# Mutations in a nanobody directed at a lactose-specific EIIA component

The target was the PTS system lactose-specific EIIA component from Spiroplasma.

Target sequence: MNDRVEGKKYVKKKRNNIKGLELVAYAGEARSLIMECINNAKNNDFEKIDELMKEAEELLNQAHRSQADMLFEEAKEEYNEITLTIIHGQDHLMTTLLLKDLAYNLIEFWKKQKKWLELF

Starting nanobody, numbered sequentially along the chain: QVQLQESGGGLEQPGGSLRLSCATSGVKFRISIMGWYRQAPGKQRELVATFLGEDIIEYADFVEGRFTISRDNAKNTVYLQMNGLRPEDTAVYYCHALVVDRPSKSASEYWGQGTQVTVSS

Structure prediction before any mutation:
């Protein structure tokens, strides 16, 4: 963590790895919350869905900030390489954003199904 | 507070095997970024293997298929199966996690105290 003996290249690589890890972590936590909302809706439990989806969006905002920080740092250096960590982090973010959009539709589907069953 | 505790280190012969375990406490949710680093005397700490989310694992090149990381998500426990041990694998092995604190939306690294692995020459 505090390995200043190795010079700027090593320190920079460690920082980029941390931001990539943050991107994966924030997106992963948001994904977990969104999946919980889908499962709750499937089981006719809508009590906490709005709160959990809002929390997931806040975590995705943090993932976006990590992505932006990472891209900004690379723009300051003459880097010609895209790291695998960045690719994986970007994939996690994009797939989780897609899941979020689909989740709103799935949750509304289950809400309508619940209303239908309560009428009959 | 999140705490990581390694176990399973020890002395082995070249070609032998060890299984490291890392237990977590102080967290109520699954940790998605968790793995192993090592530090030999006089060298910098280096990645051995880590989970990068649910379905992505990264291994260091020197592992060469000899080590396998696995985990039990229900217990937030990570394992490192080390086969084909070599003298150059001698190091202190550290458990590592990156944990997102949901209320503050901040990410923090956590490290265990380390477990010694020694492979005789």

All structures and binding effects described here were predicted by computation, and none was measured in an experiment.

1. The first mutant, Phe29Val with Leu98Glu, was strongly disfavored by the calculation relative to the starting nanobody. Leu98 in CDR3 had rested against target Leu21 and Glu22, whereas Phe29 in CDR1 had only grazed target Glu29. No reliable binding mode emerged, plausibly because a carboxylate suited neither a hydrophobic neighbor nor an acidic one.

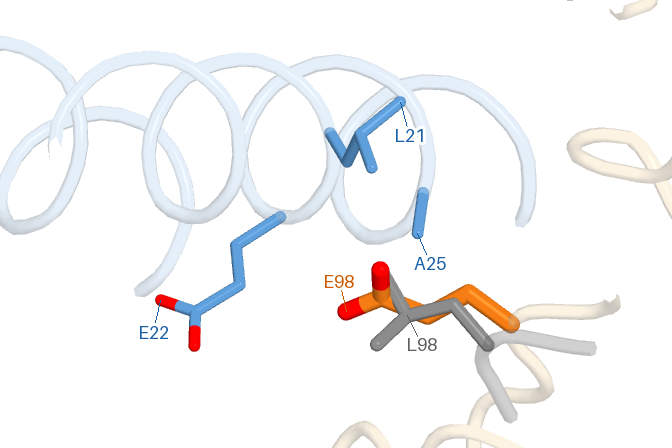
Leu98Glu is shown with target Leu21, Glu22 and Ala25, the old side chain in gray, the new in orange and the target residues in blue. In every panel, a dashed line is a polar contact in that particular model; some don't hold up in repeat predictions, and the text doesn't count them.

2. With Leu52Asp, Arg102Leu, Lys105Leu and Glu109Gly, computed binding went down sharply, and the nanobody could not be placed with confidence. Arg102 and Lys105 in CDR3 had formed salt bridges to target Glu55 and Glu58, respectively. Glu109 had touched target Ile18, and Leu52 in CDR2 had brushed target Leu21, Val24 and His92. No single mutation could be blamed.

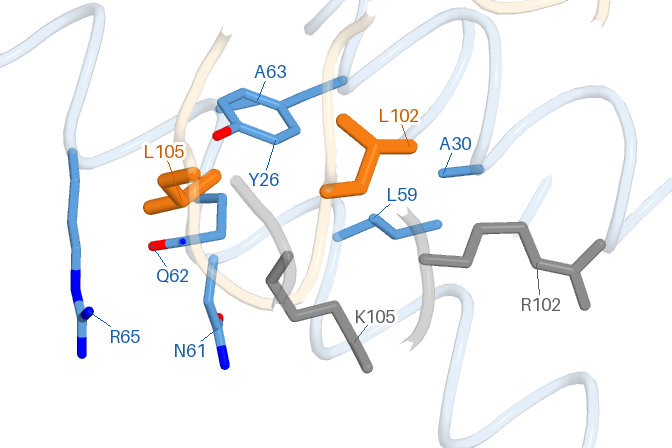
Lys105Leu and Arg102Leu are overlaid on the earlier pose, with target Tyr26, Leu59 and Gln62.

3. The calculation favored the CDR3 combination Leu98Ile, Asp101Asn, Ser104Arg and Lys105Ala, which became the current lead. Ile98 lay against target Ile18 and Leu21 instead of Leu21 and Glu22. Ala105 gave up the lysine's salt bridge but still touched target Glu58 and Leu59, while binder Arg102 gained a bridge to target Glu29. Positions 101 and 104 made no lasting contact before or after, although their more positive charge may have suited this acidic surface.

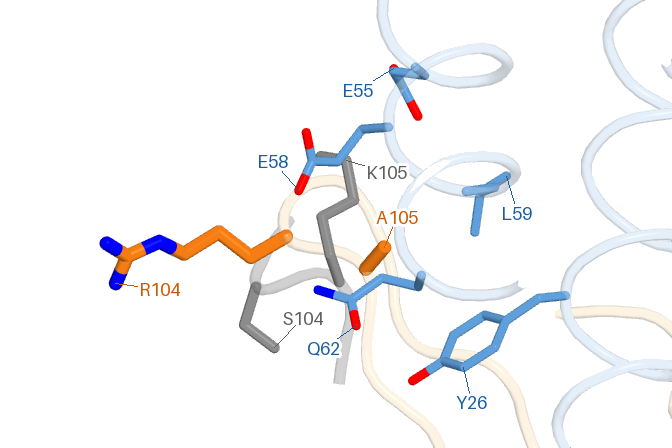
Lys105Ala and Ser104Arg appear with target Tyr26, Glu55, Glu58 and Leu59.

4. A mutant carrying Ile98Leu and Val100Gln was expected to be a much weaker binder than the current lead. Its placement was uncertain. Val100 had nestled against target Ala25, Tyr26 and Glu29. Because leucine at 98 had been tolerated in the starting nanobody, the longer, polar glutamine was the likelier cause.

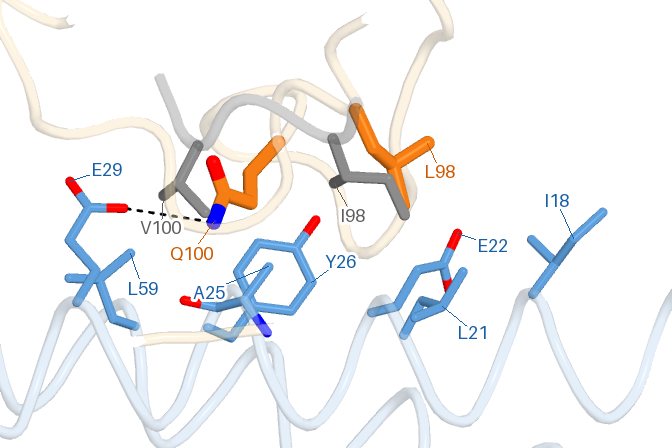
Val100Gln and Ile98Leu are drawn with target Ile18, Leu21, Ala25, Tyr26 and Glu29.

5. Leu52Phe with Val100Leu sent computed binding far down and left no dependable model of the complex. In the current lead, Leu52 lay against target Thr85 and His88, with a backbone hydrogen bond to the latter, and Val100 met the target helix around Ala25. Both replacements were hydrophobic but larger, suggesting a problem of fit.

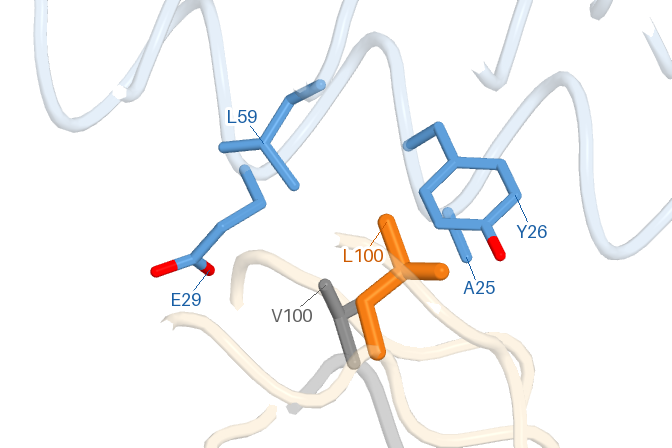
Val100Leu is superimposed on the earlier pose beside target Ala25, Tyr26 and Glu29.

6. The pair Pro103Asp and Ser106Pro was heavily disfavored by the calculation, with no well-defined bound arrangement. Pro103 had leaned on target Glu55, so an aspartate there may have been repelled. Ser106 had only skimmed target Tyr26, but proline could have restricted the CDR3 backbone.

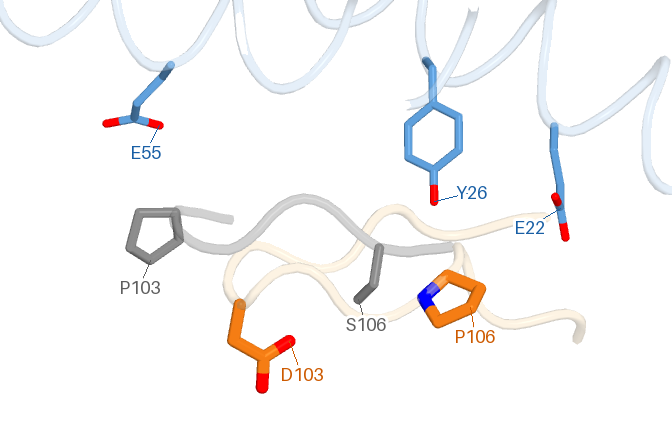
Pro103Asp and Ser106Pro are overlaid on the earlier pose, with target Glu22, Tyr26 and Glu55.

7. When Leu52Tyr and Ile98Phe were combined, computed binding went down steeply. No trustworthy pose remained. Aromatic rings may have been too bulky where Leu52 had met target Thr85 and His88, or where Ile98 had met target Ile18 and Leu21.

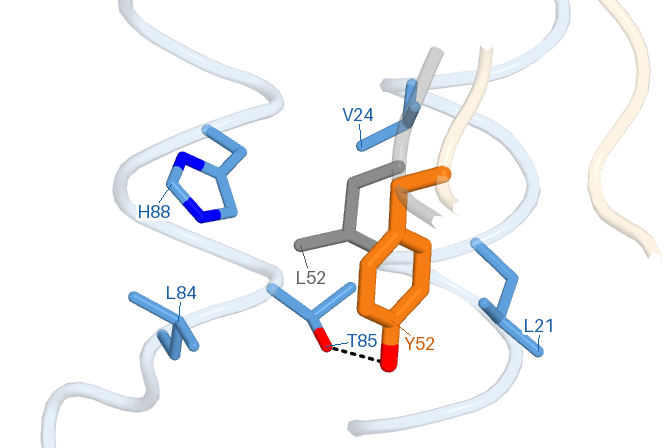
Leu52Tyr is shown among target Leu21, Val24, Leu84, Thr85 and His88.

8. The mutant with Ile57Val and Pro103Lys was expected to be a stronger binder and became the current lead. Lys103 kept the proline's contact with target Glu55 and added salt bridges to it and to target Glu51. Position 57 in CDR2 only grazed target Leu84 with either side chain, so charge pairing seemed the better explanation. Elsewhere, binder Leu52 gained packing against target Leu84, while some contacts lapsed, including that of binder Ala105 with target Leu59.

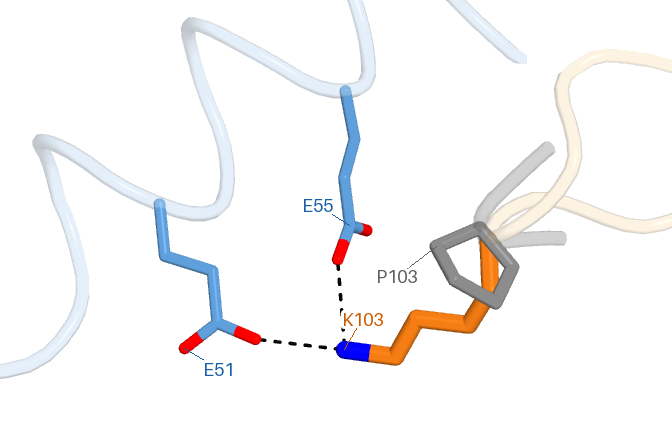
Pro103Lys appears with target Glu51 and Glu55.

9. Together, Ile56Tyr, Ile98Ala, Arg102Phe and Lys103Tyr were strongly disfavored by the calculation. They removed the charges that had paired Arg102 with target Glu29 and Glu36, and Lys103 with target Glu51 and Glu55. They also replaced the side chains touching target His88 (Ile56) and Leu21 (Ile98). Any of these changes might have explained why no convincing complex was found.

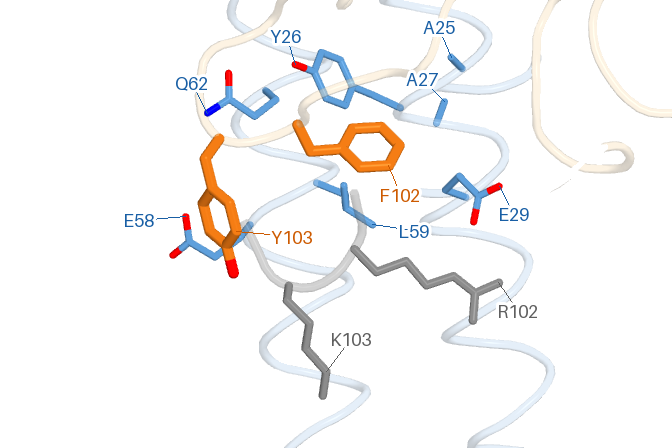
Arg102Phe and Lys103Tyr are laid over the earlier pose, with target Tyr26, Glu29, Glu58 and Leu59.

10. Computed binding went down with Glu58Gln and Ser106Leu. The binder's Glu58, in CDR2, had hydrogen-bonded to both the backbone and the side chain of target Thr85. Glutamine kept the packing against target Leu84 but lost those bonds, perhaps because an amide is a weaker acceptor than a carboxylate. Position 106 remained in only glancing contact with target Tyr26.

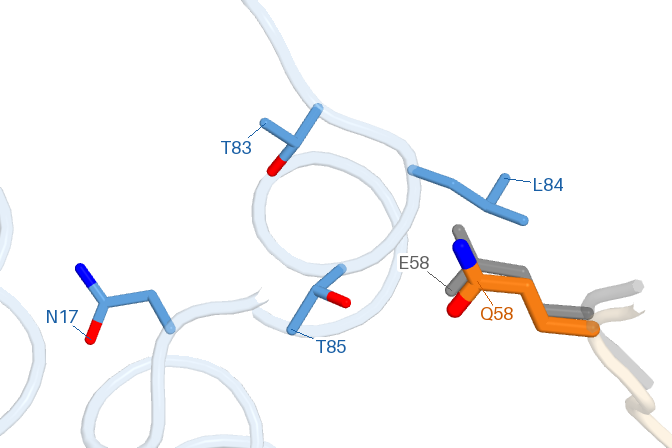
Binder Glu58Gln is drawn with target Thr83, Leu84 and Thr85.

11. Glu58Thr with Arg102Leu was expected to give a far weaker binder, and its position on the target was unresolved. Threonine was probably too short to reproduce the glutamate's hydrogen bonds to target Thr85. Leucine could not replace the arginine's salt bridges to target Glu29 and Glu36.

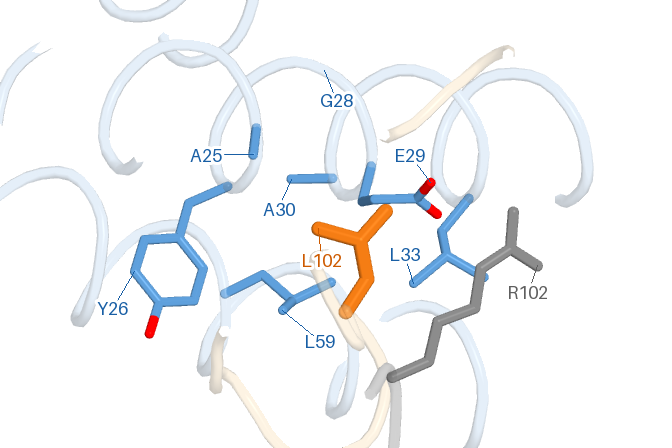
Arg102Leu is superimposed on the earlier pose near target Tyr26, Glu29 and Leu33.

12. Pairing Arg102Leu with Glu109Tyr also drove computed binding far down, without a reliable pose. The recurrence of Arg102Leu pointed toward the missing salt bridges. However, tyrosine also put a large ring where Glu109 had touched target Ile18, and the two effects could not be separated.

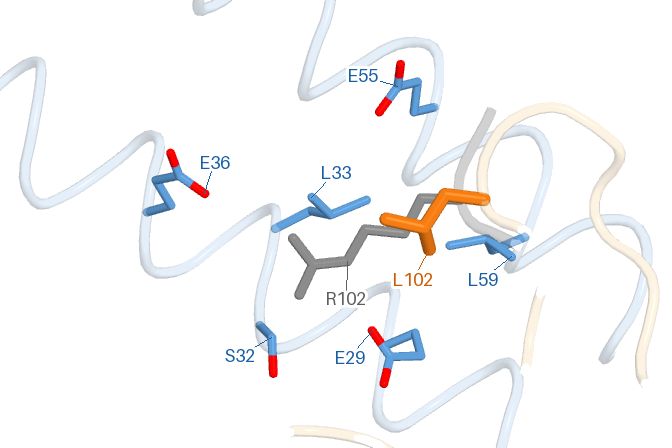
Arg102Leu is shown with target Glu29, Leu33 and Glu36.

13. The calculation strongly disfavored Leu52Val with Val100Ala and settled on no clear binding mode. Leu52 had spanned target Leu84, Thr85 and His88, and Val100 had reached target Ala25, Tyr26 and Glu29. Shorter side chains may have left gaps at one or both patches.

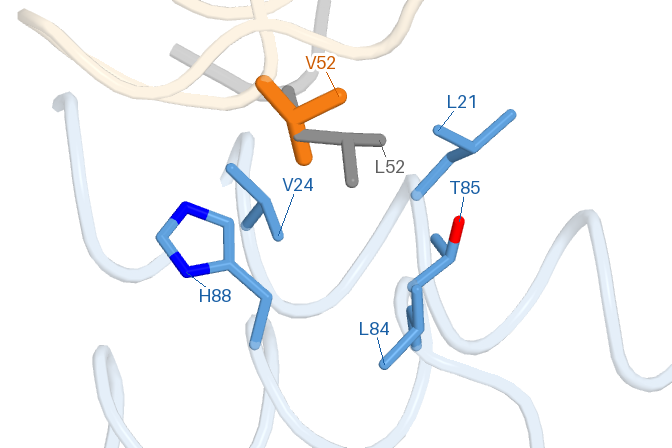
Leu52Val appears among target Leu21, Val24, Leu84, Thr85 and His88.

14. With Ile56Gln and Ala105Glu, the nanobody was expected to be a much weaker binder. Gln56 still lay against target His88. Glu105, however, brought a negative charge close to target Glu58, where alanine had packed, making repulsion a likely contributor. In CDR2, Leu52 lost its contact with target Leu84 and its backbone bond to target His88, and binder Glu58 lost its bond to the backbone of target Thr85.

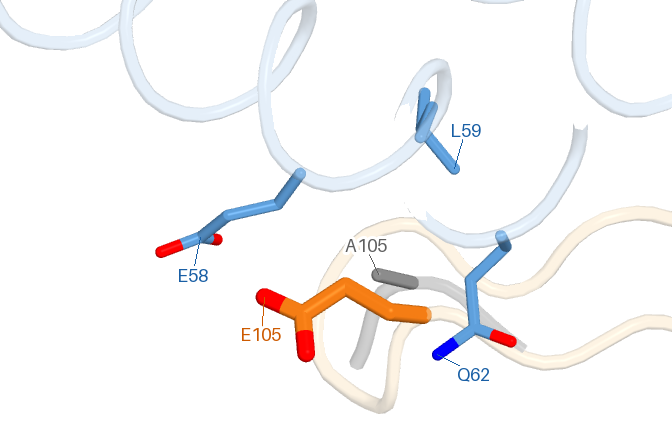
Ala105Glu is drawn with target Glu58, Leu59 and Gln62.

15. For Leu52Phe with Val100Pro, computed binding went down greatly, and the bound geometry was uncertain. Phenylalanine may have crowded the leucine's site beside target Leu84 and His88. Proline, which lacks a backbone NH, may have distorted CDR3 where valine had met target Ala25 and Tyr26.

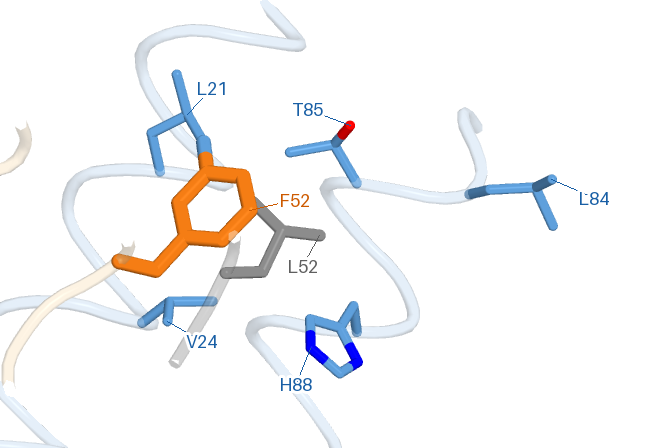
Leu52Phe is shown with target Leu21, Val24, Leu84, Thr85 and His88.

16. Gly53Asp with Glu109Asn was favored by the calculation and carried forward as the current lead. Asp53 in CDR2 hydrogen-bonded to target His88, where glycine had made no steady contact. Asn109 exchanged the glutamate's contact with target Ile18 for a hydrogen bond to target Glu22, a partner better suited to a neutral amide. Either bond may have helped, as may the new packing of binder Ser32, His96 and Ile98 against target Ala25, Ile18 and Glu22, respectively. Binder Ile33 left target Ala25, and binder Leu52 lost its backbone bond to target His88.

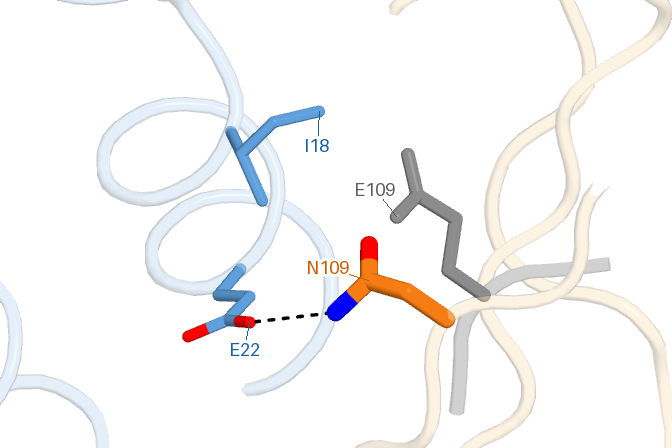
Glu109Asn appears with target Ile18 and Glu22.

17. Asp53Ser with Ile56Val left computed binding essentially unchanged, and the current lead was retained. Ser53 lost the hydrogen bond to target His88, whereas Val56 sat more closely against target Leu84 and His88 than isoleucine had. These effects may have offset each other. Binder Ala105 also lost contacts with target Leu59 and Gln62.

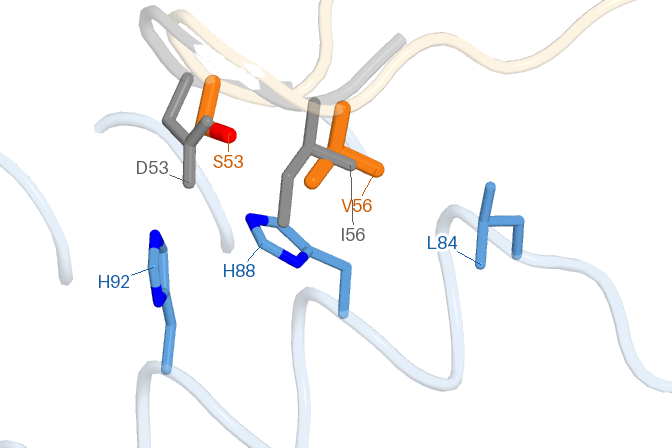
Ile56Val and Asp53Ser are drawn with target Leu84, His88 and His92.

18. A mutant combining Ile56Val, Glu58Asp, His96Asn and Arg102Lys was expected to be a far weaker binder and had no credible pose. Although charges were preserved, shorter side chains may have failed to reach target Thr85 from position 58 or target Glu36 from position 102. The His96 ring that had met target Ile18 was also gone, while Ile56 had made only marginal contacts.

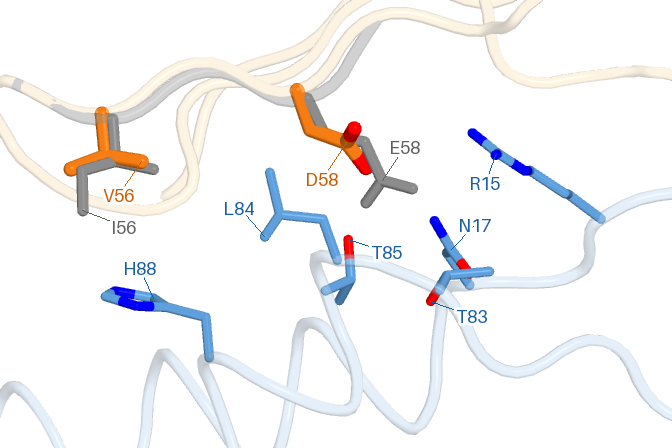
Glu58Asp and Ile56Val are overlaid on the earlier pose, with target Leu84, Thr85 and His88.

The best design overall was mutant 16, which was expected to be a much stronger binder than the starting nanobody. It carried Gly53Asp, Ile57Val, Leu98Ile, Asp101Asn, Pro103Lys, Ser104Arg, Lys105Ala and Glu109Asn.

Final sequence: QVQLQESGGGLEQPGGSLRLSCATSGVKFRISIMGWYRQAPGKQRELVATFLDEDIVEYADFVEGRFTISRDNAKNTVYLQMNGLRPEDTAVYYCHAIVVNRKRASASNYWGQGTQVTVSS

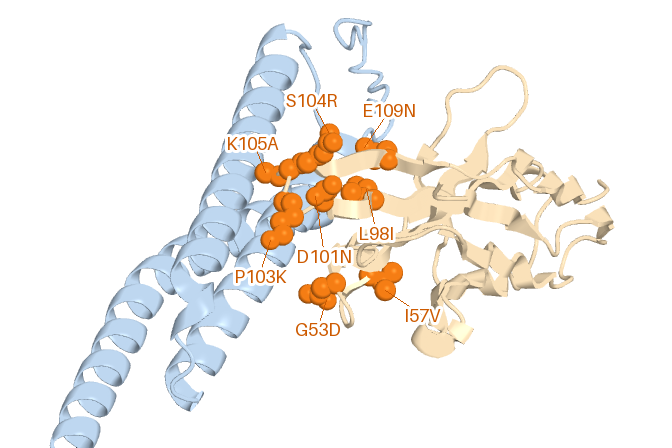
The final complex is shown with the target in pale blue, the binder in pale orange and the side chains that differ from the start as orange spheres.

The predictions favored a binder with closely fitted aliphatic side chains: Leu52 against target Leu84, Thr85 and His88, Ile98 against target Leu21 and Glu22, and Val100 against target Ala25 and Glu29. They also favored positive charge toward the acidic helices, with binder Arg102 reaching target Glu36 and Lys103 reaching target Glu51 and Glu55, while a small, neutral alanine sufficed at 105. Hydrogen bonds completed the modelled interface, from binder Glu58 to target Thr85, Asn109 to target Glu22 and, apparently less critically, Asp53 to target His88.

Because mutations were always made in groups, these preferences remained inferences. The predictions argued against enlarging or shrinking the side chains at binder positions 52, 98 and 100, making them polar, placing acids at 103 or 105, and replacing the binder's Glu58 or Arg102.